# Editing a nanobody against a single-stranded DNA-binding protein

The target is the single-stranded DNA-binding protein of *Pedobacter antarcticus*.

Target sequence: MNQNQNSVCLTGFAGADPVIVYFAEDKKMARVNLGVHEFFRNSLGEMIEHTLWFSLIFWNGKVELVEQVVRKGAHLYIEGRLSAQHYIDKHGVKRYSTEIVVHKMELKPHS

Starting nanobody, numbered sequentially along the chain: EVQLVESGGGVVQPGGSLRLSCVASRIIVRDNPMAWYRQTPGNQRDWLATIVSSGQTFYADSVKGRFTVSRDNAKNTVYLQMNSLRPEDTALYYCRDQWDDYWGQGTLVTVSS

Structure prediction before any mutation:
């Protein structure tokens, strides 16, 4: 068992339908942008609603399920790990992206 | 070891009904997206239906309205109720834990007059 901790649990809604990306050798990925609502009180005592956006990544066998059951507005609970990626853009600048690689997903009902 | 065991297959006349069962061990049916697939010789397995942990169900267009997926969490069992069966529904039917990618051995359904 890997003893290093890299775990996140979130509940939120899909901001759009999944985006599917196909790679060589039958590798595929689904991306879902998850909106997570936060509520906090500002210095004036006012309740502020804020939506945080996270990029969810589903690999290979999980892609089929995502395609079949996830649509814009789907209410999701997920568990996953953070994946920090970087690349060099067309201007030679190093860019960073943090994504969540999902290993557990539950569709939650709207009530 | 995770096991998925399908049963309930058999021979039925067109227009008939069958109910397939999938008993799971070492996974909890309530907590996992459970699916049914079918396969004819020489073809890929076709997705039919999924039931997710919340109880929501999803269907392929080819079976929508005729097939119903359900479960009994106390028996750790998933069902596929198949109505208005047609000869083209003849296939080997598989249960799958769709998240962890475990498959059963399949149960044969033959629809013929």
């Amino acid at each position: 068992m890997n003893q290093n901790q890299n775990s996140v649990c979130l509940t939120g809604f899909a901001g759009a339908d999944p985006v599917i990306v196909y790679f060589a050798e039958d590798k595929k990925m689904a991306r879902v942008n998850l909106g997570v609502h936060e509520f906090f009180r500002n210095s004036l005592g006012e309740m502020i609603e804020h939506t945080l956006w996270f990029s969810l990544i589903f690999w290979n066998g999980k892609v089929e399920l995502v395609e079949q059951v996830v649509r814009k507005g789907a209410h999701l609970y997920i568990e996953g790990r953070l994946s920090a990626q970087h690349y060099i853009d067309k201007h030679g600048v190093k860019r960073y992206s943090t994504e969540i690689v999902v290993h557990k997903m539950e569709l939650k009902p709207h009530s | 070891e995770v096991q998925l065991v399908e049963s309930g297959g058999g021979v039925v006349q067109p227009g008939g009904s069958l109910r397939l069962s999938c008993v799971a061990s070492r996974i909890i049916v309530r907590d996992n997206p459970m699916a049914w697939y079918r396969q004819t010789p020489g073809n890929q397995r076709d997705w039919l239906a999924t039931i997710v942990s919340s109880g929501q169900t999803f269907y392929a267009d080819s079976v929508k309205g005729r097939f119903t997926v359900s479960r009994d969490n106390a028996k750790n069992t998933v069902y596929l109720q198949m109505n208005s069966l047609r000869p083209e529904d003849t296939a080997l039917y598989y249960c799958r834990d769709q998240w962890d990618d475990y498959w059963g051995q399949g149960t044969l359904v033959t629809v013929s007059s």

Every structure and binding outcome described here came from computation, and none was measured in an experiment.

## 1. S54E/W99F

The binder's Ser54, in CDR2, hydrogen-bonded to the backbone of target Leu107 and lay against Pro109. Its Trp99, in CDR3, rested among target Phe58, Lys62, Leu65 and Val102 through Met105, and hydrogen-bonded to the His103 backbone.

The S54E/W99F edits compromised predicted affinity, so the starting nanobody remained the working design. The variant could not be placed reliably on the target. Phenylalanine is smaller than tryptophan and lacks its ring NH, so it may have filled that site poorly, though the new charge at 54 could also have contributed.

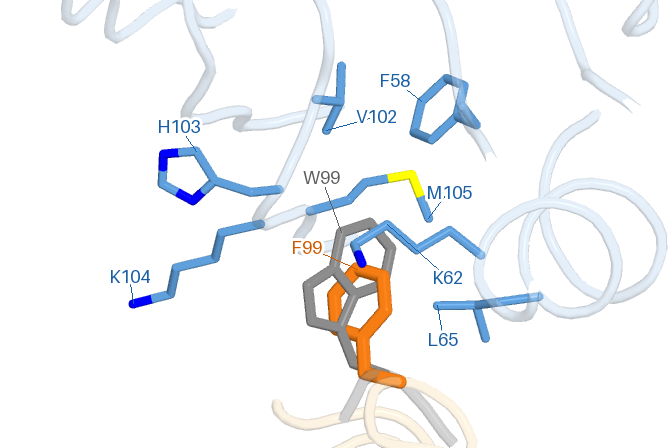
W99F is shown with the old side chain in gray, the new one in orange and target residues, including Phe58, Leu65 and His103, in blue. Dashes in these pictures mark polar contacts in a single prediction; the description keeps to bonds found in a majority of the models.

## 2. F58D/R96Y

The binder's own Phe58, in CDR2, lay against target Val69 and Leu107, while Arg96 in CDR3 formed a salt bridge with target Glu64.

The model suggested that F58D/R96Y greatly hindered recognition, and the pair was dropped. No dependable arrangement of the complex emerged. A carboxylate beside hydrophobic residues and the removal of Glu64's charged partner were both plausible causes.

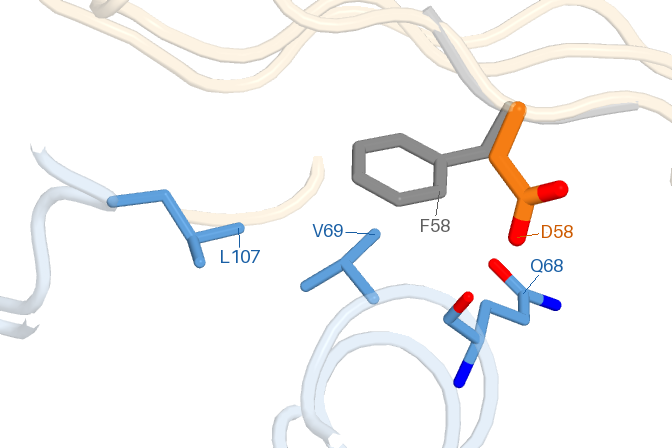
F58D is shown near target Gln68, Val69 and Leu107, with the variant overlaid on the earlier design's pose.

## 3. F58V

This edit changed only the binder's Phe58, exchanging the ring that covered target Val69 and Leu107 for a short, branched side chain.

Its predicted effect was unfavorable for binding, and phenylalanine stayed. The binder's position became uncertain. Since valine is also hydrophobic, the site probably needed the ring's reach or shape as well as its nonpolar character.

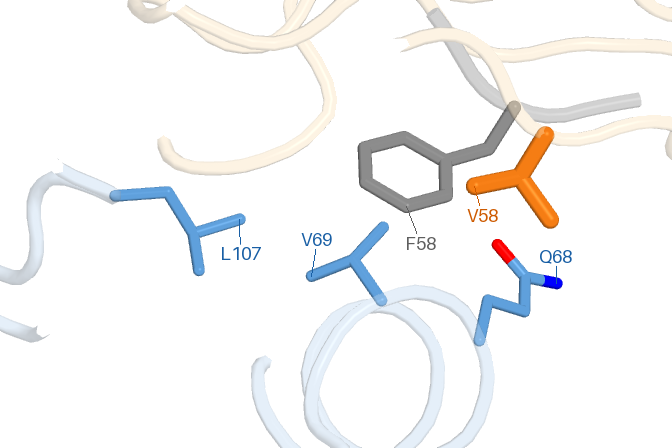
F58V is shown beside target Gln68, Val69 and Leu107.

## 4. P33I/F58E

Pro33, in the binder's CDR1, sat against Leu65 on the target's helix. It became isoleucine, and the Phe58 ring over target Val69 and Leu107 became glutamate.

Carrying P33I/F58E, the binder was severely impaired in predicted binding and was set aside. The model settled on no clear placement. Burying an acid against a nonpolar patch is costly, although losing proline's backbone constraint may also have mattered.

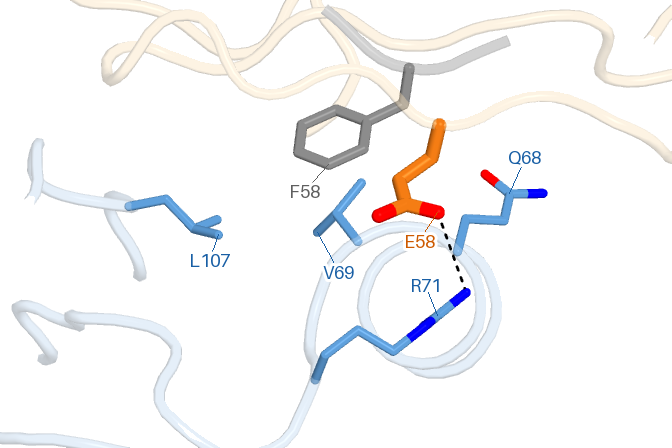
F58E is shown with target Gln68, Val69, Arg71 and Leu107.

## 5. S53A/F58K

The binder's Ser53, in CDR2, only grazed target Glu106 and Leu107. It became alanine, while lysine replaced Phe58 opposite target Val69 and Leu107.

The S53A/F58K variant was predicted to be a far weaker binder than the working design, which stood. Its docking was unreliable. Given how little Ser53 touched, losing the ring for a charged side chain was the likelier cause, though the edits were not separated.

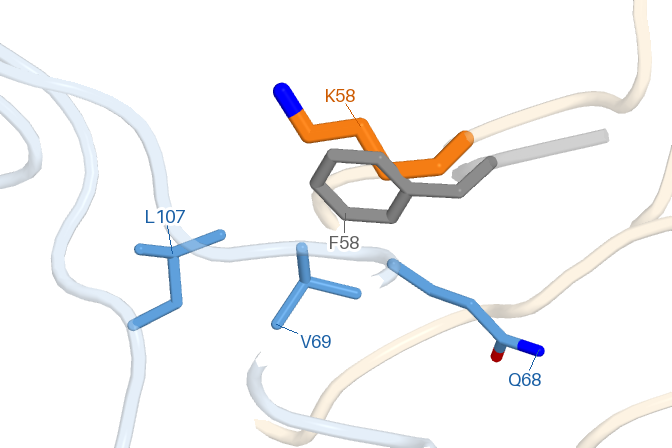
F58K is shown next to target Gln68, Val69 and Leu107.

## 6. P33D/S53Y

Aspartate replaced the binder's Pro33, which leaned on target Leu65, and tyrosine replaced Ser53 at the edge of target Glu106 and Leu107.

These edits sharply compromised predicted affinity and were discarded. There was no trustworthy complex to inspect. Aspartate may have been a poor neighbor for leucine, or tyrosine too bulky beside the target's strand.

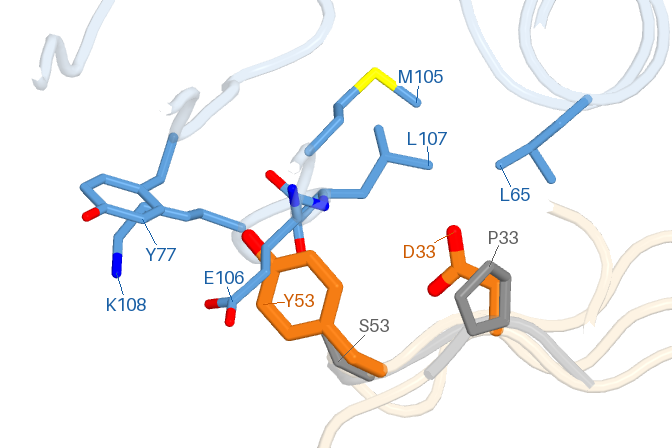
S53Y and P33D are overlaid on the earlier design's pose, near target Leu65, Met105, Glu106 and Leu107.

## 7. T50I/S53Q

Both of these CDR2 positions made only light contact: Thr50 with target Leu65 and Gln68, and Ser53 with target Glu106 and Leu107.

The model suggested that T50I/S53Q enhanced recognition, and it became the working design. Gln53 now lay along Glu106, while Ile50 merely brushed Leu65, Gln68 and Val69. In the binder's framework, Tyr37 left target Glu64 to hydrogen-bond with Gln68, and Trp47 lost its hydrogen bond to Gln68. Glutamine's longer reach may have helped, but the credit could not be divided.

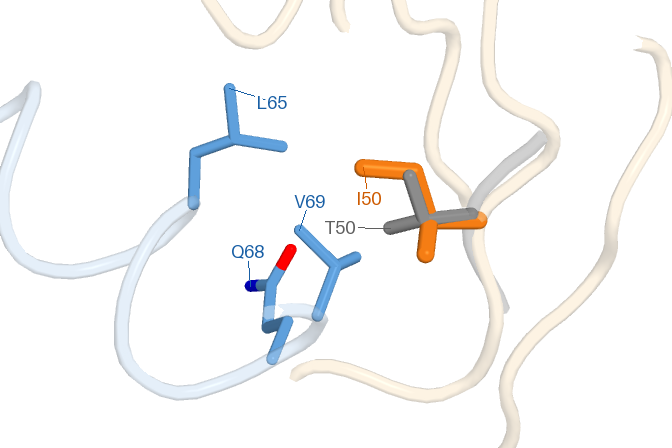
T50I is shown facing target Leu65, Gln68 and Val69.

## 8. F58Y/R96Q

F58Y added a hydroxyl to the binder's ring over target Val69 and Leu107. R96Q neutralized the residue that paired with target Glu64.

The predicted effect was strongly unfavorable for binding, and neither edit was kept. The complex was poorly defined. Because tyrosine preserves the ring, the missing salt bridge was a reasonable suspect, but the hydroxyl might also have fitted badly.

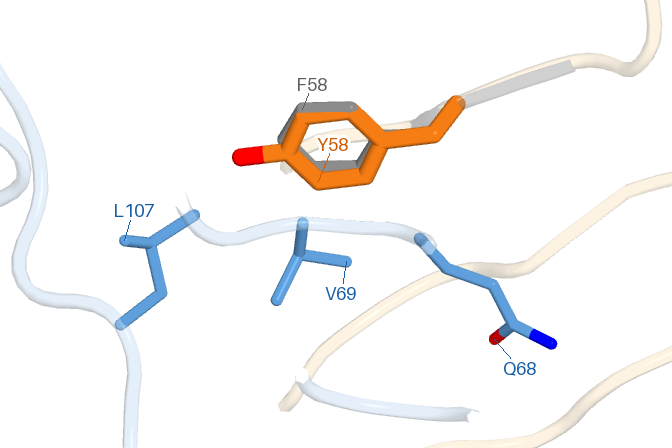
F58Y is shown by target Gln68, Val69 and Leu107, with the variant superimposed on the earlier design's pose.

## 9. V52N

In the working design, Val52 of CDR2 made only glancing contact with target Val69. Asparagine offered a polar side chain of similar size.

With V52N, the binder was greatly impaired in predicted binding, so valine remained. The model could not dock it with confidence. So light a contact does not explain so large a loss. Perhaps the amide was costly to bury near the hydrophobic patch, or valine helped shape CDR2.

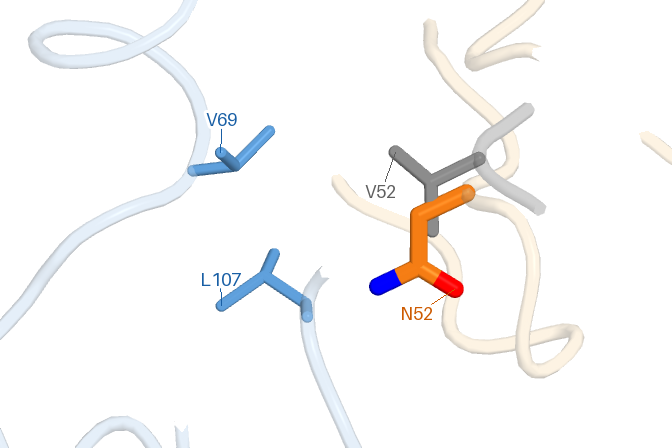
V52N is shown near target Val69 and Leu107.

## 10. S54W

The binder's Ser54 now simply rested against Pro109, in the loop following the target's strand. This edit gave it a large indole ring.

The S54W variant was a stronger predicted binder and took over as the working design. Trp54 lay against Pro109 and hydrogen-bonded to target Glu106. The binder's Gln53 and Gln56 also gained hydrogen bonds, to the backbones of target Met105 and Leu107 respectively. Indole offers both a flat face for proline and an NH donor, and it probably helped seat CDR2 along the strand.

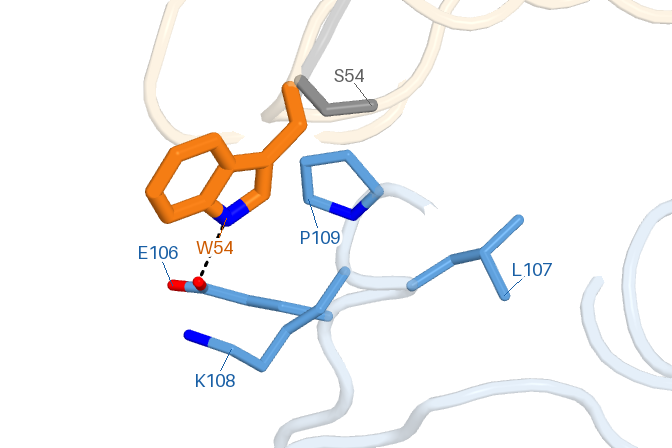
S54W is shown with target Glu106, Leu107, Lys108 and Pro109.

## 11. F58P/R96Q

Proline replaced the binder's Phe58 over target Val69 and Leu107, and glutamine replaced Arg96 opposite target Glu64.

The pair heavily compromised predicted affinity and was not adopted. Even with Trp54 present, no convincing complex formed in the model. Losing both the ring and the charge probably removed too much, and proline may also have distorted the binder's backbone.

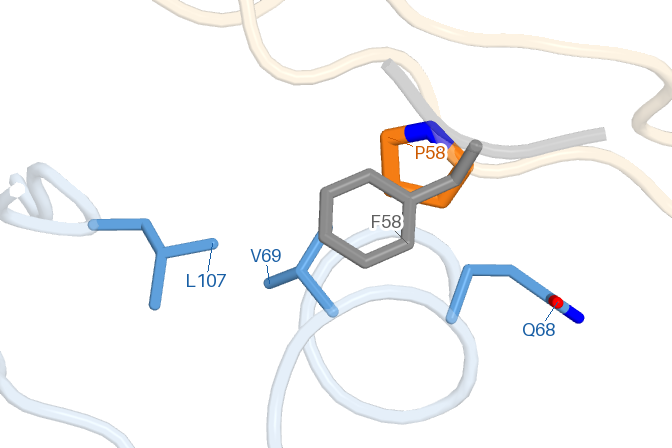
F58P is shown opposite target Gln68, Val69 and Leu107.

## 12. D31N

Asp31, in the binder's CDR1, had no consistent contact with the target. Asparagine removed its charge while keeping its size.

The model suggested that D31N left recognition essentially unaffected, and the working design kept aspartate. Asn31 did not engage the target either, which probably explained why the charge mattered so little.

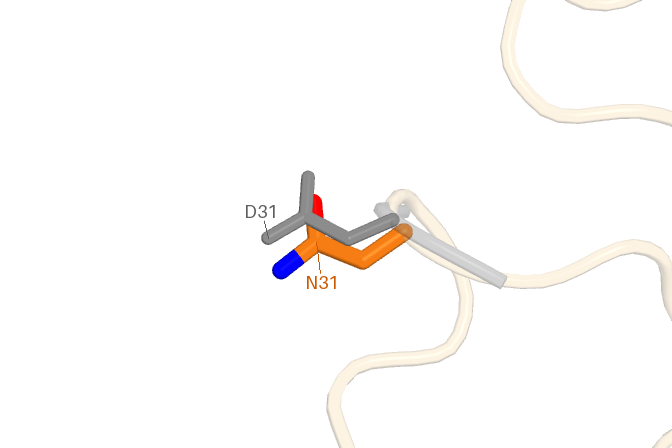
D31N is shown with no target residue close enough to be drawn.

## 13. I50G/V52L

The binder's Ile50 skimmed target Leu65, Gln68 and Val69, and its Val52 lightly met target Val69 and Leu107. One side chain was removed and the other lengthened.

The predicted effect of I50G/V52L was unfavorable for binding, so it went no further. Leu52 sat more firmly on Val69 and Leu107, and the binder's Tyr37 regained its packing and hydrogen bond with target Glu64, but Gly50 lost touch with the target. A gap or extra flexibility at 50 may have outweighed those gains, although leucine was not tested alone.

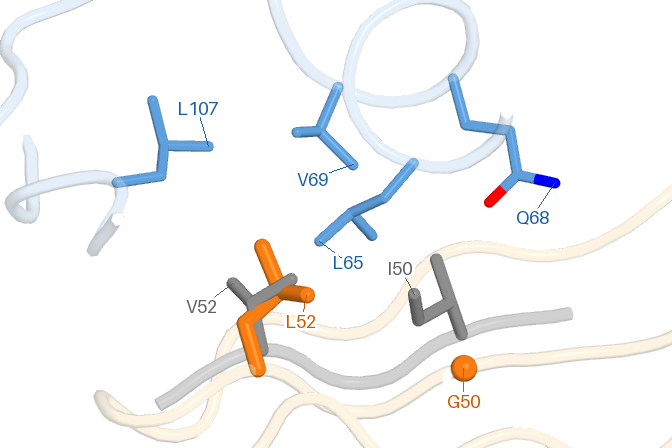
V52L and I50G are shown with target Leu65, Gln68, Val69 and Leu107.

## 14. I50A/Q53K

Alanine shortened the binder's Ile50 beside the target's helix. Lysine replaced Gln53, which lay along target Glu106 and hydrogen-bonded to the Met105 backbone.

Carrying I50A/Q53K, the binder was much impaired in predicted binding, and the working design stood. Lys53 formed a salt bridge with Glu106, but the bond to Met105 disappeared, as did Trp54's bond to Glu106. Ala50 made no lasting contact. Lysine may have competed with Trp54 for the same carboxylate, with the gap at 50 possibly adding to the cost. A new salt bridge has to be weighed against what it displaces.

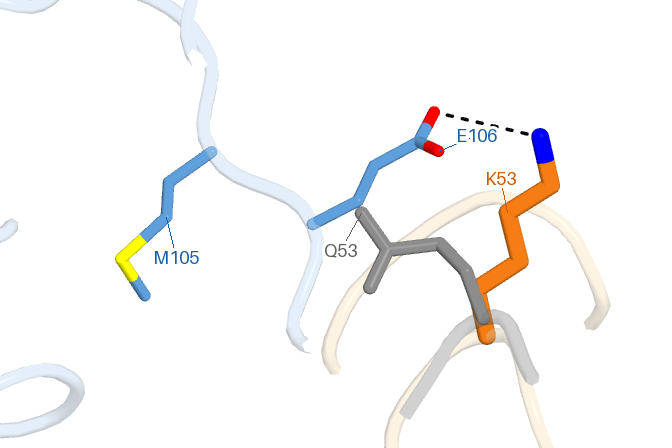
Q53K is shown beside target Met105 and Glu106.

## 15. I50T/Q98S

I50T restored the original threonine where isoleucine brushed target Leu65, Gln68 and Val69. Q98S shortened a CDR3 residue that pressed against target Leu65.

This variant was a stronger predicted binder and became the working design. Ser98 only grazed Leu65, but Thr50 now hydrogen-bonded to Gln68. The binder's Trp47 and Tyr37 recovered their hydrogen bonds to Gln68 and Glu64 respectively, and Val52 settled against target Val69. Threonine's hydroxyl and the room freed at 98 may together have allowed a better polar fit around the helix.

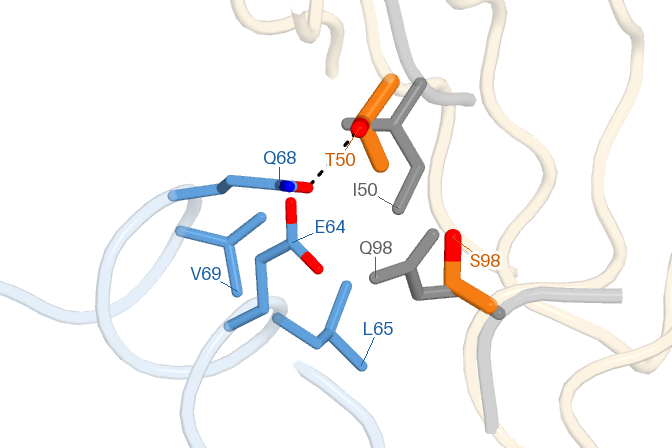
I50T and Q98S are shown with target Glu64, Leu65, Gln68 and Val69.

## 16. P33G/S98I

Both binder positions faced target Leu65, with Pro33 in close contact and Ser98 just reaching it.

The P33G/S98I edits compromised predicted affinity and were left behind. Ile98 packed against Glu64 and Leu65, while Gly33 kept only a faint contact with Leu65. Glycine may have loosened CDR1, or isoleucine may have crowded the polar groups around Glu64.

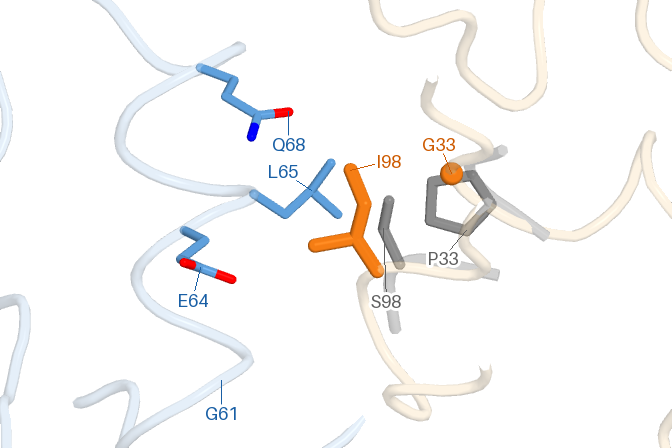
S98I and P33G are shown near target Gly61, Glu64, Leu65 and Gln68.

## 17. Q53G

This edit removed the side chain of the binder's Gln53, the residue that rested on target Glu106 and hydrogen-bonded to the Met105 backbone.

The model suggested that Q53G hindered recognition, so glutamine was retained. Gly53 made no persistent contact, Trp54 lost its hydrogen bond to target Glu106, and Val52 eased off target Val69. As the only edit, it showed that position 53 mattered, probably in part by holding its CDR2 neighbors in place.

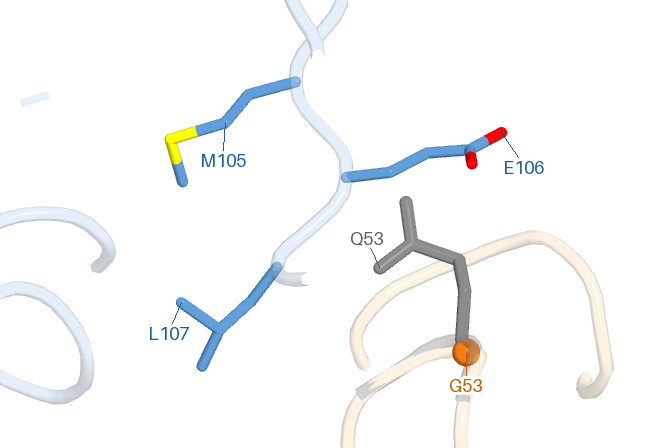
Q53G is shown next to target Met105, Glu106 and Leu107.

## What this target wants from a binder

The best design was variant 15, which differed from the start by S53Q/S54W/Q98S. It was predicted to bind far better than the starting nanobody, with a confidently modelled interface.

Final sequence: EVQLVESGGGVVQPGGSLRLSCVASRIIVRDNPMAWYRQTPGNQRDWLATIVQWGQTFYADSVKGRFTVSRDNAKNTVYLQMNSLRPEDTALYYCRDSWDDYWGQGTLVTVSS

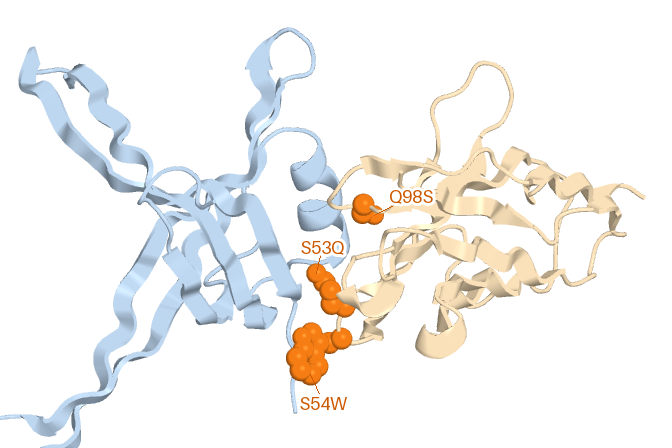
The final complex is shown with the target in pale blue, the binder in pale orange and the side chains that differ from the start as orange spheres.

The predictions favored nonpolar cover for the target's hydrophobic surfaces. The binder's Phe58 and Val52 covered Val69 and Leu107, Pro33 met Leu65, and Trp99 filled the site between helix and strands, though edits at 33 and 99 were never tested alone.

Around the helix's Glu64 and Gln68, they favored polar partners: a positive Arg96, hydrogen bonds from Tyr37, Trp47 and Thr50, and a small serine at 98. Along target Met105 through Pro109, they favored neutral hydrogen-bonding residues, with glutamines at 53 and 56 and a broad tryptophan at 54.

The clearest changes to avoid were valine at 58, asparagine at 52 and glycine at 53, each unfavorable by itself in the model. Charges at 58, replacing Pro33, Arg96 or Trp99, shrinking position 50 and lysine at 53 also appeared only in variants with weaker predicted binding, but always alongside another edit.